# Shaping a minibinder for 4a-hydroxytetrahydrobiopterin dehydratase

A lone tryptophan marked the helical side of the binding site on the target, 4a-hydroxytetrahydrobiopterin dehydratase from Saccharomycetales. From its helix, a histidine-rich loop led to a strand whose backbone was available for pairing. The binder was a 70-residue miniprotein. All structures and binding effects described here were computed, and none was measured.

Target sequence: MYNKITKQAAQRLSQADIKTHLTKLPGWTLKDGSITKDFELKDFEKTWSFLNRVAMRSHLWGHHPTILTTYNKVCITLTTHDIGGVSDIDVKLAKRINGYEHD

Starting binder sequence: MSSKSKKIKSKIKFLSFEGGLYTYRLKFEYQDGDRKEPWEIQVSGPSKFEAKFQIEAMKNMFILIFLFLD

The predicted pose of the binder on its target:
């Protein structure tokens, strides 16, 4: 199976739209044109699995977070540099990443 | 798919020892034709060896993902 990674168009979100989305995204907060969440995973197995899935989905969607990790603690930060703010793609990825937290 | 069309550049740099934590940064750039994916990852830990080993492992994880995941 060979599928090319396709770039998904980013649409900048207003501050009001971002805040509405954040009510549905547990743990994500808006800071300086980015959304960020701190994760604390149970152990190394969960943390490594989590990091792999984040990296894979980000690659498939052509949209990558900034990742800071310390053992089982991971800080994920999302923004769309081309538009200087948070886009629909950032929100979409944040929702997917939340799904990985409890797998 | 073909490794001839894919280019990978990476650099790991020691950033700091602060608050008892050694921090390394991985800058990773993946290029497939006209597509460029610049990444930044940081790893911190109280052991210099373990933090460096972990960020090297993350580099290899990204290489595998970028080479084989469609």
């Amino acid at each position: 199976m060979y599928n090319k990674i396709t770039k998904q168009a980013a649409q900048r979100l207003s501050q009001a739209d971002i805040k509405t989305h954040l009510t549905k995204l547990p743990g994500w907060t808006l800071k300086d044109g980015s959304i960020t969440k701190d994760f604390e995973l149970k152990d190394f197995e969960k943390t490594w699995s989590f990091l792999n899935r984040v990296a894979m989905r980000s690659h498939l969607w052509g949209h990558h977070p900034t990742i800071l990790t310390t053992y089982n603690k991971v800080c994920i930060t999302l923004t769309t540099h081309d538009i200087g703010g948070v886009s629909d793609i950032d929100v979409k990825l944040a929702k997917r990443i939340n799904g990985y937290e409890h797998d | 798919m073909s490794s001839k069309s894919k280019k990978i550049k990476s650099k790991i740099k020691f950033l700091s020892f602060e608050g008892g934590l050694y921090t390394y940064r991985l800058k990773f750039e993946y290029q497939d034709g006209d597509r460029k994916e610049p990444w930044e990852i940081q790893v911190s830990g109280p052991s210099k060896f373990e933090a460096k080993f972990q960020i090297e492992a993350m580099k290899n994880m990204f290489i595998l993902i970028f080479l084989f995941l469609d």

In the starting model, the binder's third strand lay along the target's strand, with Glu40, Gln42 and Ser44 forming backbone hydrogen bonds to target Ile67 and Thr69. Binder Trp39 sat against target His64 at one end, and binder Pro46 against target Tyr71 at the other. The binder's helix and the loop after it covered the target helix from Trp48 to Leu60.

Each design was made from the reference, meaning the best binder up to that point, and compared with it. The starting sequence was the first reference.

## Around the target's histidines

The first design combined Tyr30Val and Pro38Glu and was predicted to leave binding about the same. Tyr30, on the binder's second strand, had rested against target His59, whereas valine found no consistent partner. On the third strand, Pro38 had contacted target His64 and hydrogen-bonded to it through the backbone, while glutamate only grazed it. Binder Trp39 also lost target Pro65. These contacts appeared dispensable, and the reference stayed.

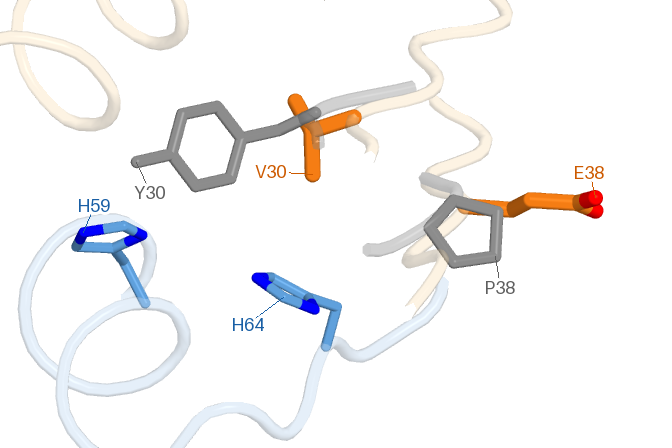
Pro38Glu and Tyr30Val beside target His59 and His64, with old side chains in gray, new ones in orange and target residues in blue. These views use one predicted model apiece and draw its polar contacts as dashes; the text follows the consensus of the predictions, so the two can differ.

Glu37Ser with Ile65Asn was predicted to impair binding severely. Ile65, in the binder helix, had lain against target Ala55, Met56 and His59. Asparagine kept the latter two and added a backbone hydrogen bond to His59, but lost Ala55. On the third strand, binder residue 37 switched its hydrogen bond from target His59 to His64. Placing an amide against a largely nonpolar patch was a plausible cost, since it must shed water there, although the two mutations were not separated.

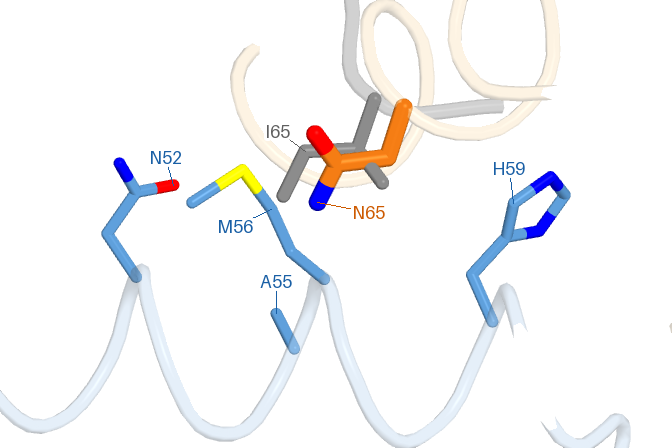
Ile65Asn with target Asn52, Ala55, Met56 and His59.

Trp39Asn and Ser47Val together were predicted to destabilize the complex greatly. The large ring of binder Trp39 had spanned target Ser58, His64 and Pro65, while Ser47, in a binder loop, had only brushed target Tyr71. The mutant could not be placed reliably on the target, so its contacts were unknown. Removal of the broad aromatic surface seemed the likelier cause, but a contribution from valine could not be excluded.

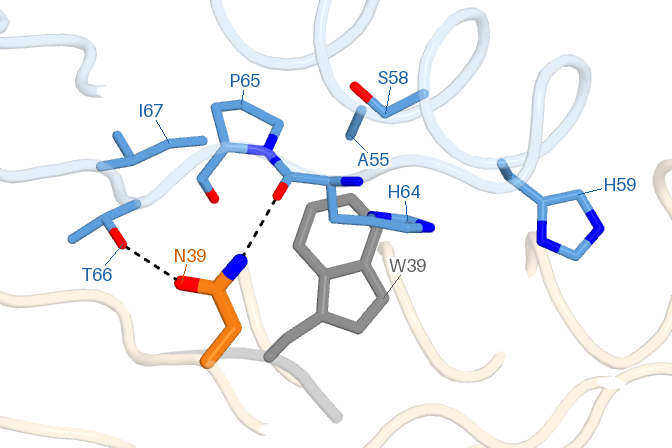
Trp39Asn amid target residues including Ser58, His59, His64 and Pro65.

## Along the paired strands

The pair Gln42Lys and Ser44Lys was predicted to improve binding. Both third-strand positions kept their backbone hydrogen bonds to the target strand, and residue 42 still lay against target Leu68. Where Ser44 had rested on target Thr70, lysine reached Leu68 as well. Lysine carries four methylene groups before its charge, so it may have covered the leucine while leaving its tip in water. Neither mutation was tested alone, and both were carried into the new reference.

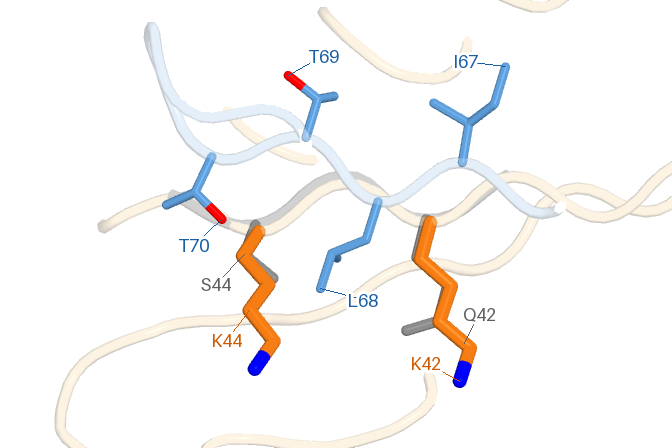
Gln42Lys and Ser44Lys across from target Ile67, Leu68, Thr69 and Thr70.

Val43Asn combined with Phe62Asn was predicted to impair binding sharply. Val43, in the middle of the binder's pairing segment, had contacted target Thr69, and Phe62, in the binder helix, had covered target Ala55. No trustworthy arrangement of the two chains emerged afterward. Two polar amides in place of nonpolar side chains could have disrupted the interface, the binder's own core, or both.

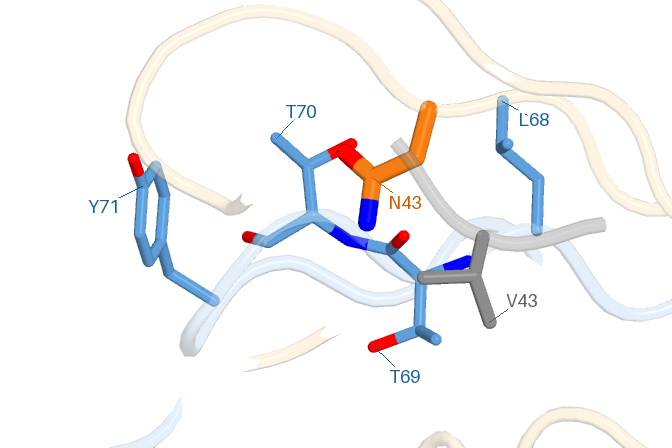
Val43Asn, superimposed on the earlier design's pose, near target Leu68, Thr69, Thr70 and Tyr71.

On its own, Pro38Phe was predicted to make little difference to binding. The backbone hydrogen bond to target His64 survived, although the ring did not take over proline's packing against that residue, and binder Trp39 gained a contact with target His59. The extra bulk apparently offered no net benefit, and proline was retained.

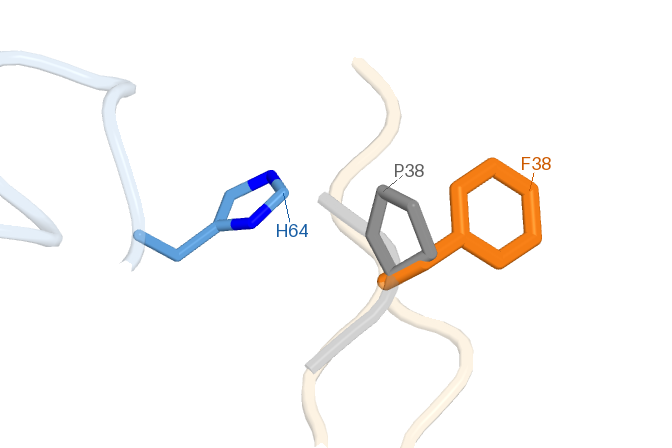
Pro38Phe next to target His64.

## The binder's loops and target Tyr71

Pro46Lys was predicted to stabilize the complex. In the loop after the binder's third strand, proline had leaned on target Tyr71. Lysine kept that contact and added a hydrogen bond to Tyr71 through its backbone. Proline restricts the chain and has no amide hydrogen, so replacing it probably freed the backbone to make this bond. Meanwhile binder Pro38 lost its interactions with target His64, and binder Trp39 its contact with target Pro65. This design became the reference.

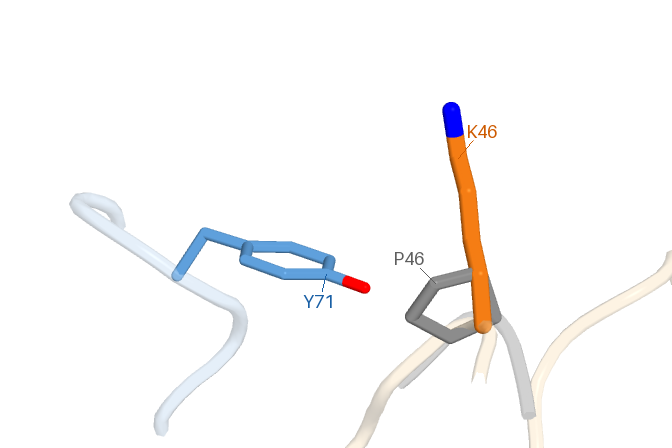
Pro46Lys beside target Tyr71.

With Ser3Asn, predicted binding was essentially unchanged. Neither side chain made a lasting target contact from this loop near the binder's amino terminus, which fitted the outcome. The mutation was not kept.

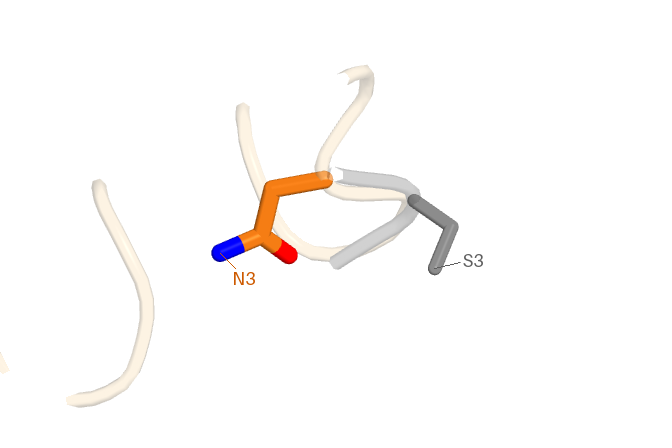
Ser3Asn, with no target residue near enough to be drawn.

A design carrying Gly45Tyr and Glu50Trp was predicted to destabilize the complex markedly. Gly45, ending the binder's third strand, and Glu50, in its helix, had each skimmed target Tyr71, and neither aromatic replacement settled against the target. Binder Lys46 lost its hydrogen bond to Tyr71, while binder Lys44 and Met58 lost target Leu68 and Leu51, respectively. New contacts appeared around target Gly62 and His64, suggesting that bulk at one end had shifted the whole binder.

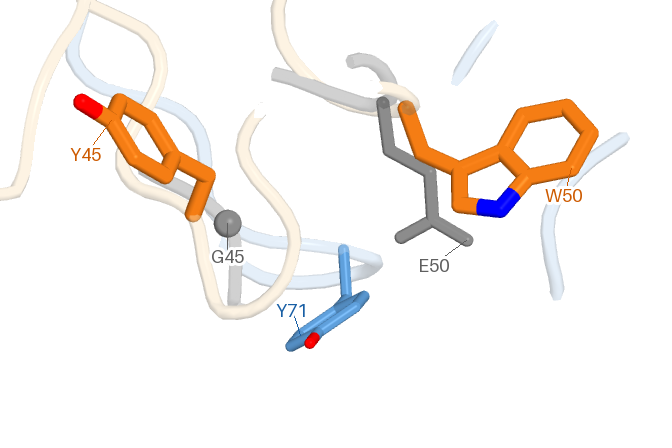
Gly45Tyr and Glu50Trp with target Tyr71.

Lys46Arg together with Ser47Leu was predicted to improve binding. Arginine preserved the packing and backbone hydrogen bond with target Tyr71, and leucine, like serine, scarcely reached that ring, so the local contacts did not explain the result. Farther away, binder Glu37 gained a contact with target His63 and a hydrogen bond to the backbone of target His64, which binder Phe62 now also touched. A small change in how the binder sat may have helped. Both mutations entered the reference.

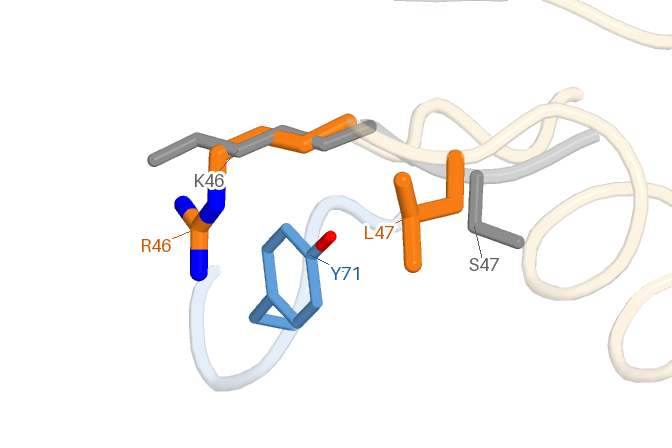
Lys46Arg and Ser47Leu near target Tyr71.

## Where strand and helix meet the target

Pro38Ile and Glu40Arg were jointly predicted to impair binding. Proline, by now only grazing target His81, gave way to an isoleucine whose backbone bonded to target His64. Arginine kept the backbone pairing of residue 40 with target Ile67. Binder Glu37, however, left target His63 and His64 for His59. That rearrangement or the charge reversal at position 40 might have been responsible.

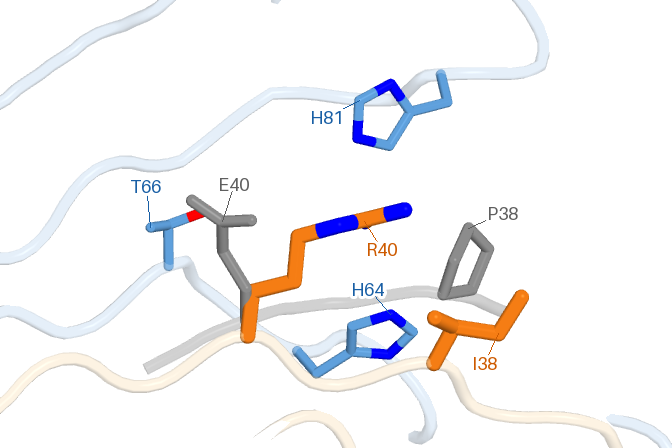
Pro38Ile and Glu40Arg with target His64, Thr66 and His81.

The single mutation Phe62Tyr was predicted to destabilize the complex strongly. Phenylalanine had reached from the binder helix to both target Ala55 and His64, but tyrosine retained only Ala55. Binder Glu37 also lost its hold on target His63 and His64, and new contacts, including a salt bridge from binder Arg35 to target Asp82, did not compensate. Because the only addition was a hydroxyl group, the result suggested a snug space poorly suited to a polar atom.

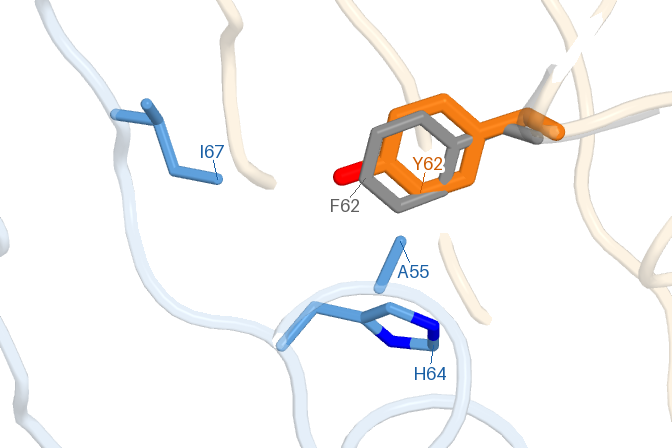
Phe62Tyr among target Ala55, His64 and Ile67.

Introducing Val43His and Gly45Leu was predicted to impair binding greatly. Binder Val43 had sat against target Thr69, with Gly45 at the fringe of target Tyr71, and the mutant's position was too uncertain for contacts to be assigned. Both replacements were larger and may have crowded the strand pairing. This agreed with the earlier designs that altered either position, although each had also carried a second mutation.

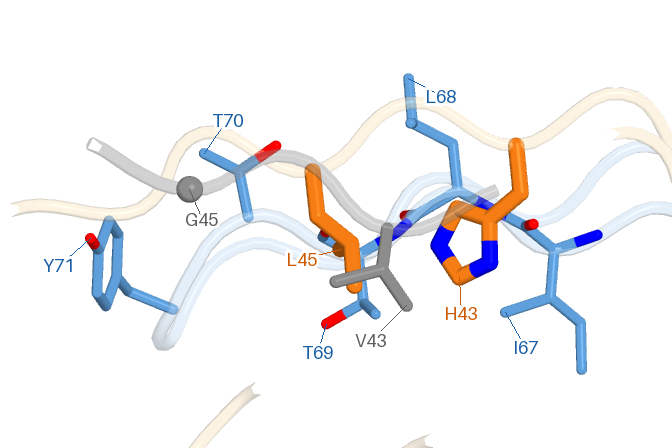
Val43His and Gly45Leu, overlaid on the earlier design's pose, alongside target Ile67 through Tyr71.

Pro38Phe, this time with Lys44Arg, was predicted to destabilize the complex substantially. Phenylalanine replaced proline's slight contact at target His81 with packing and a backbone hydrogen bond at target His64. Arginine kept target Thr69 and Thr70 but lost Leu68, and binder Glu37 again moved from target His63 and His64 to His59. The earlier neutrality of Pro38Phe cast suspicion on arginine, but that test had used a different reference, before Glu37 gained its additional loop contacts.

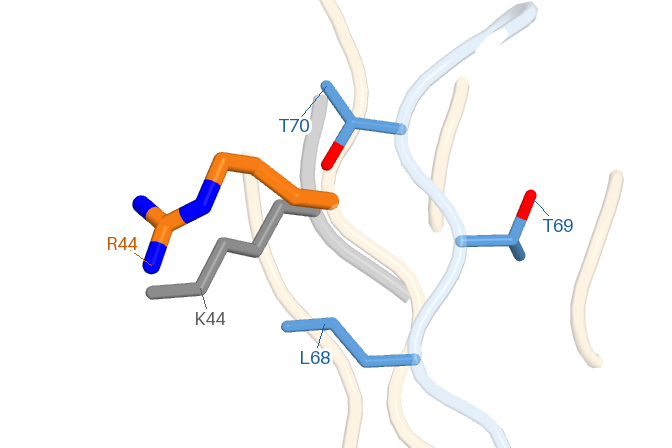
Lys44Arg opposite target Leu68, Thr69 and Thr70.

## Across the target helix

Ile65Trp was predicted to impair binding by a wide margin. Of isoleucine's target partners, Ala55, Met56 and His59, tryptophan kept only Met56. Binder Ile12 and Tyr30 picked up contacts with His59, but hydrogen bonds were lost from binder Glu37 to target His64 and from binder Arg46 and Glu50 to target Tyr71. The ring was probably too large to fit without displacing the binder. Since asparagine had also lost Ala55, both size and nonpolar character seemed to matter here.

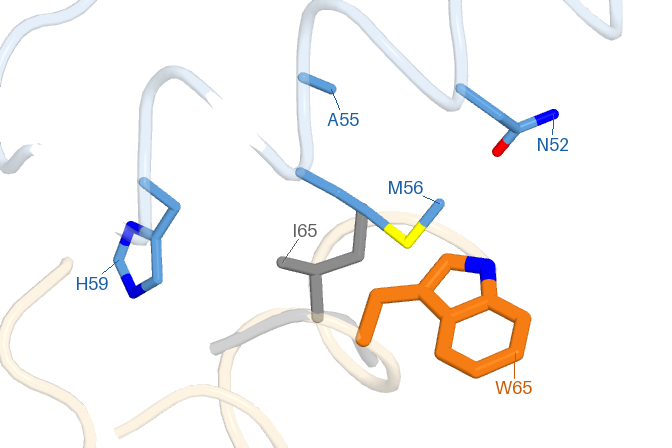
Ile65Trp facing target Asn52, Ala55, Met56 and His59.

For Lys36Leu with Leu69Ser, the prediction was a heavily destabilized complex. Position 36, on the binder's third strand, had no regular target partner before or after. Leu69, in the binder's terminal loop, had covered target Met56, His59 and Leu60 and made a backbone hydrogen bond to His59, whereas serine merely brushed that histidine. Binder Arg46 lost its bond to target Tyr71, although binder Asp32 gained a salt bridge to target Lys4. Uncovering the nonpolar end of the target helix was the most direct explanation, though Leu69Ser was not tested alone.

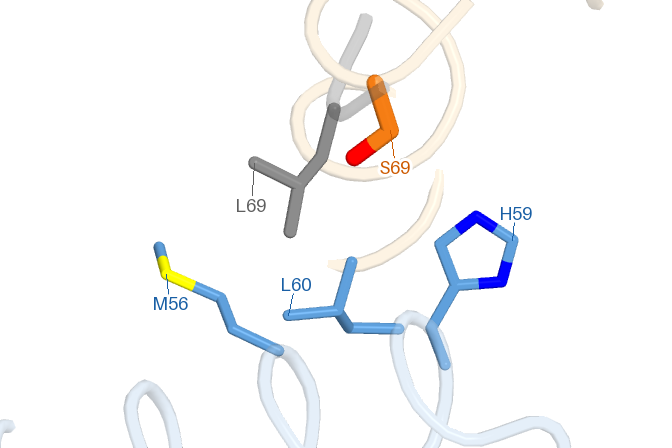
Leu69Ser by target Met56, His59 and Leu60.

Pro38Gly paired with Phe62Leu was predicted to impair binding. Glycine traded a faint contact with target His81 for one with His64. Leucine hardly reached target Ala55 and missed His64, both of which phenylalanine had contacted. Binder Trp39 gained target Ala55 and Ser58, but binder Met61 lost target Leu51 and binder Glu37 lost target His63. Leucine may have underfilled the ring's space, with glycine's flexibility a possible further cost.

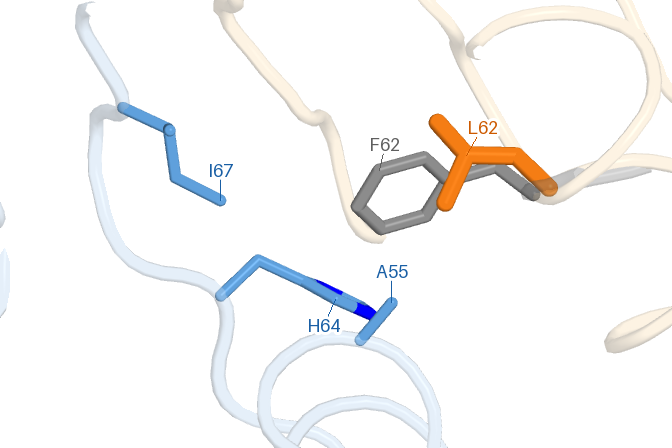
Phe62Leu with target Ala55, His64 and Ile67.

## The interface as a whole

The best design overall was the reference established by Lys46Arg and Ser47Leu. It differed from the start by Gln42Lys, Ser44Lys, Pro46Arg and Ser47Leu, which together were predicted to improve binding greatly. Its interface was modelled with confidence, although binder Lys6 lay near the like charge of target Lys4.

Final binder sequence: MSSKSKKIKSKIKFLSFEGGLYTYRLKFEYQDGDRKEPWEIKVKGRLKFEAKFQIEAMKNMFILIFLFLD

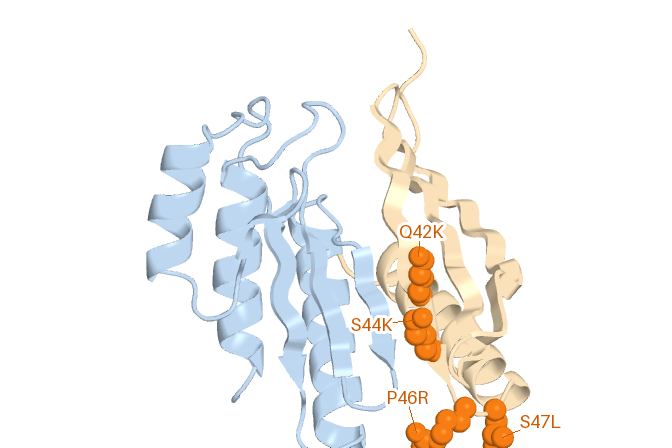
The whole final complex, with the target in pale blue, the binder in pale orange and side chains that differ from the start as orange spheres.

The predictions favored a binder that paired its backbone with target Ile67 and Thr69 through positions 40, 42 and 44. Along that binder strand they preferred lysines at 42 and 44 over target Leu68, a compact nonpolar valine at 43 and glycine at 45. Beside target Tyr71, they favored lysine over proline at binder position 46, and arginine there with leucine at 47 more still. At the target's histidine loop, the preferred arrangement had binder Glu37 hydrogen-bonded to His64 and the broad ring of binder Trp39 against it.

Over the target helix, the predictions favored a closely fitted nonpolar face on the binder: phenylalanine at 62, isoleucine at 65 and leucine at 69. Binder Met58 and Met61 covered target Trp48 and Leu51 but were never varied. The clearest choices to avoid were tyrosine at 62 and tryptophan at 65, each tested alone. With less certainty, because the mutations came in pairs, the predictions also argued against small polar side chains at 39, 43, 62, 65 and 69, added bulk at 43 and 45, and arginine at 44.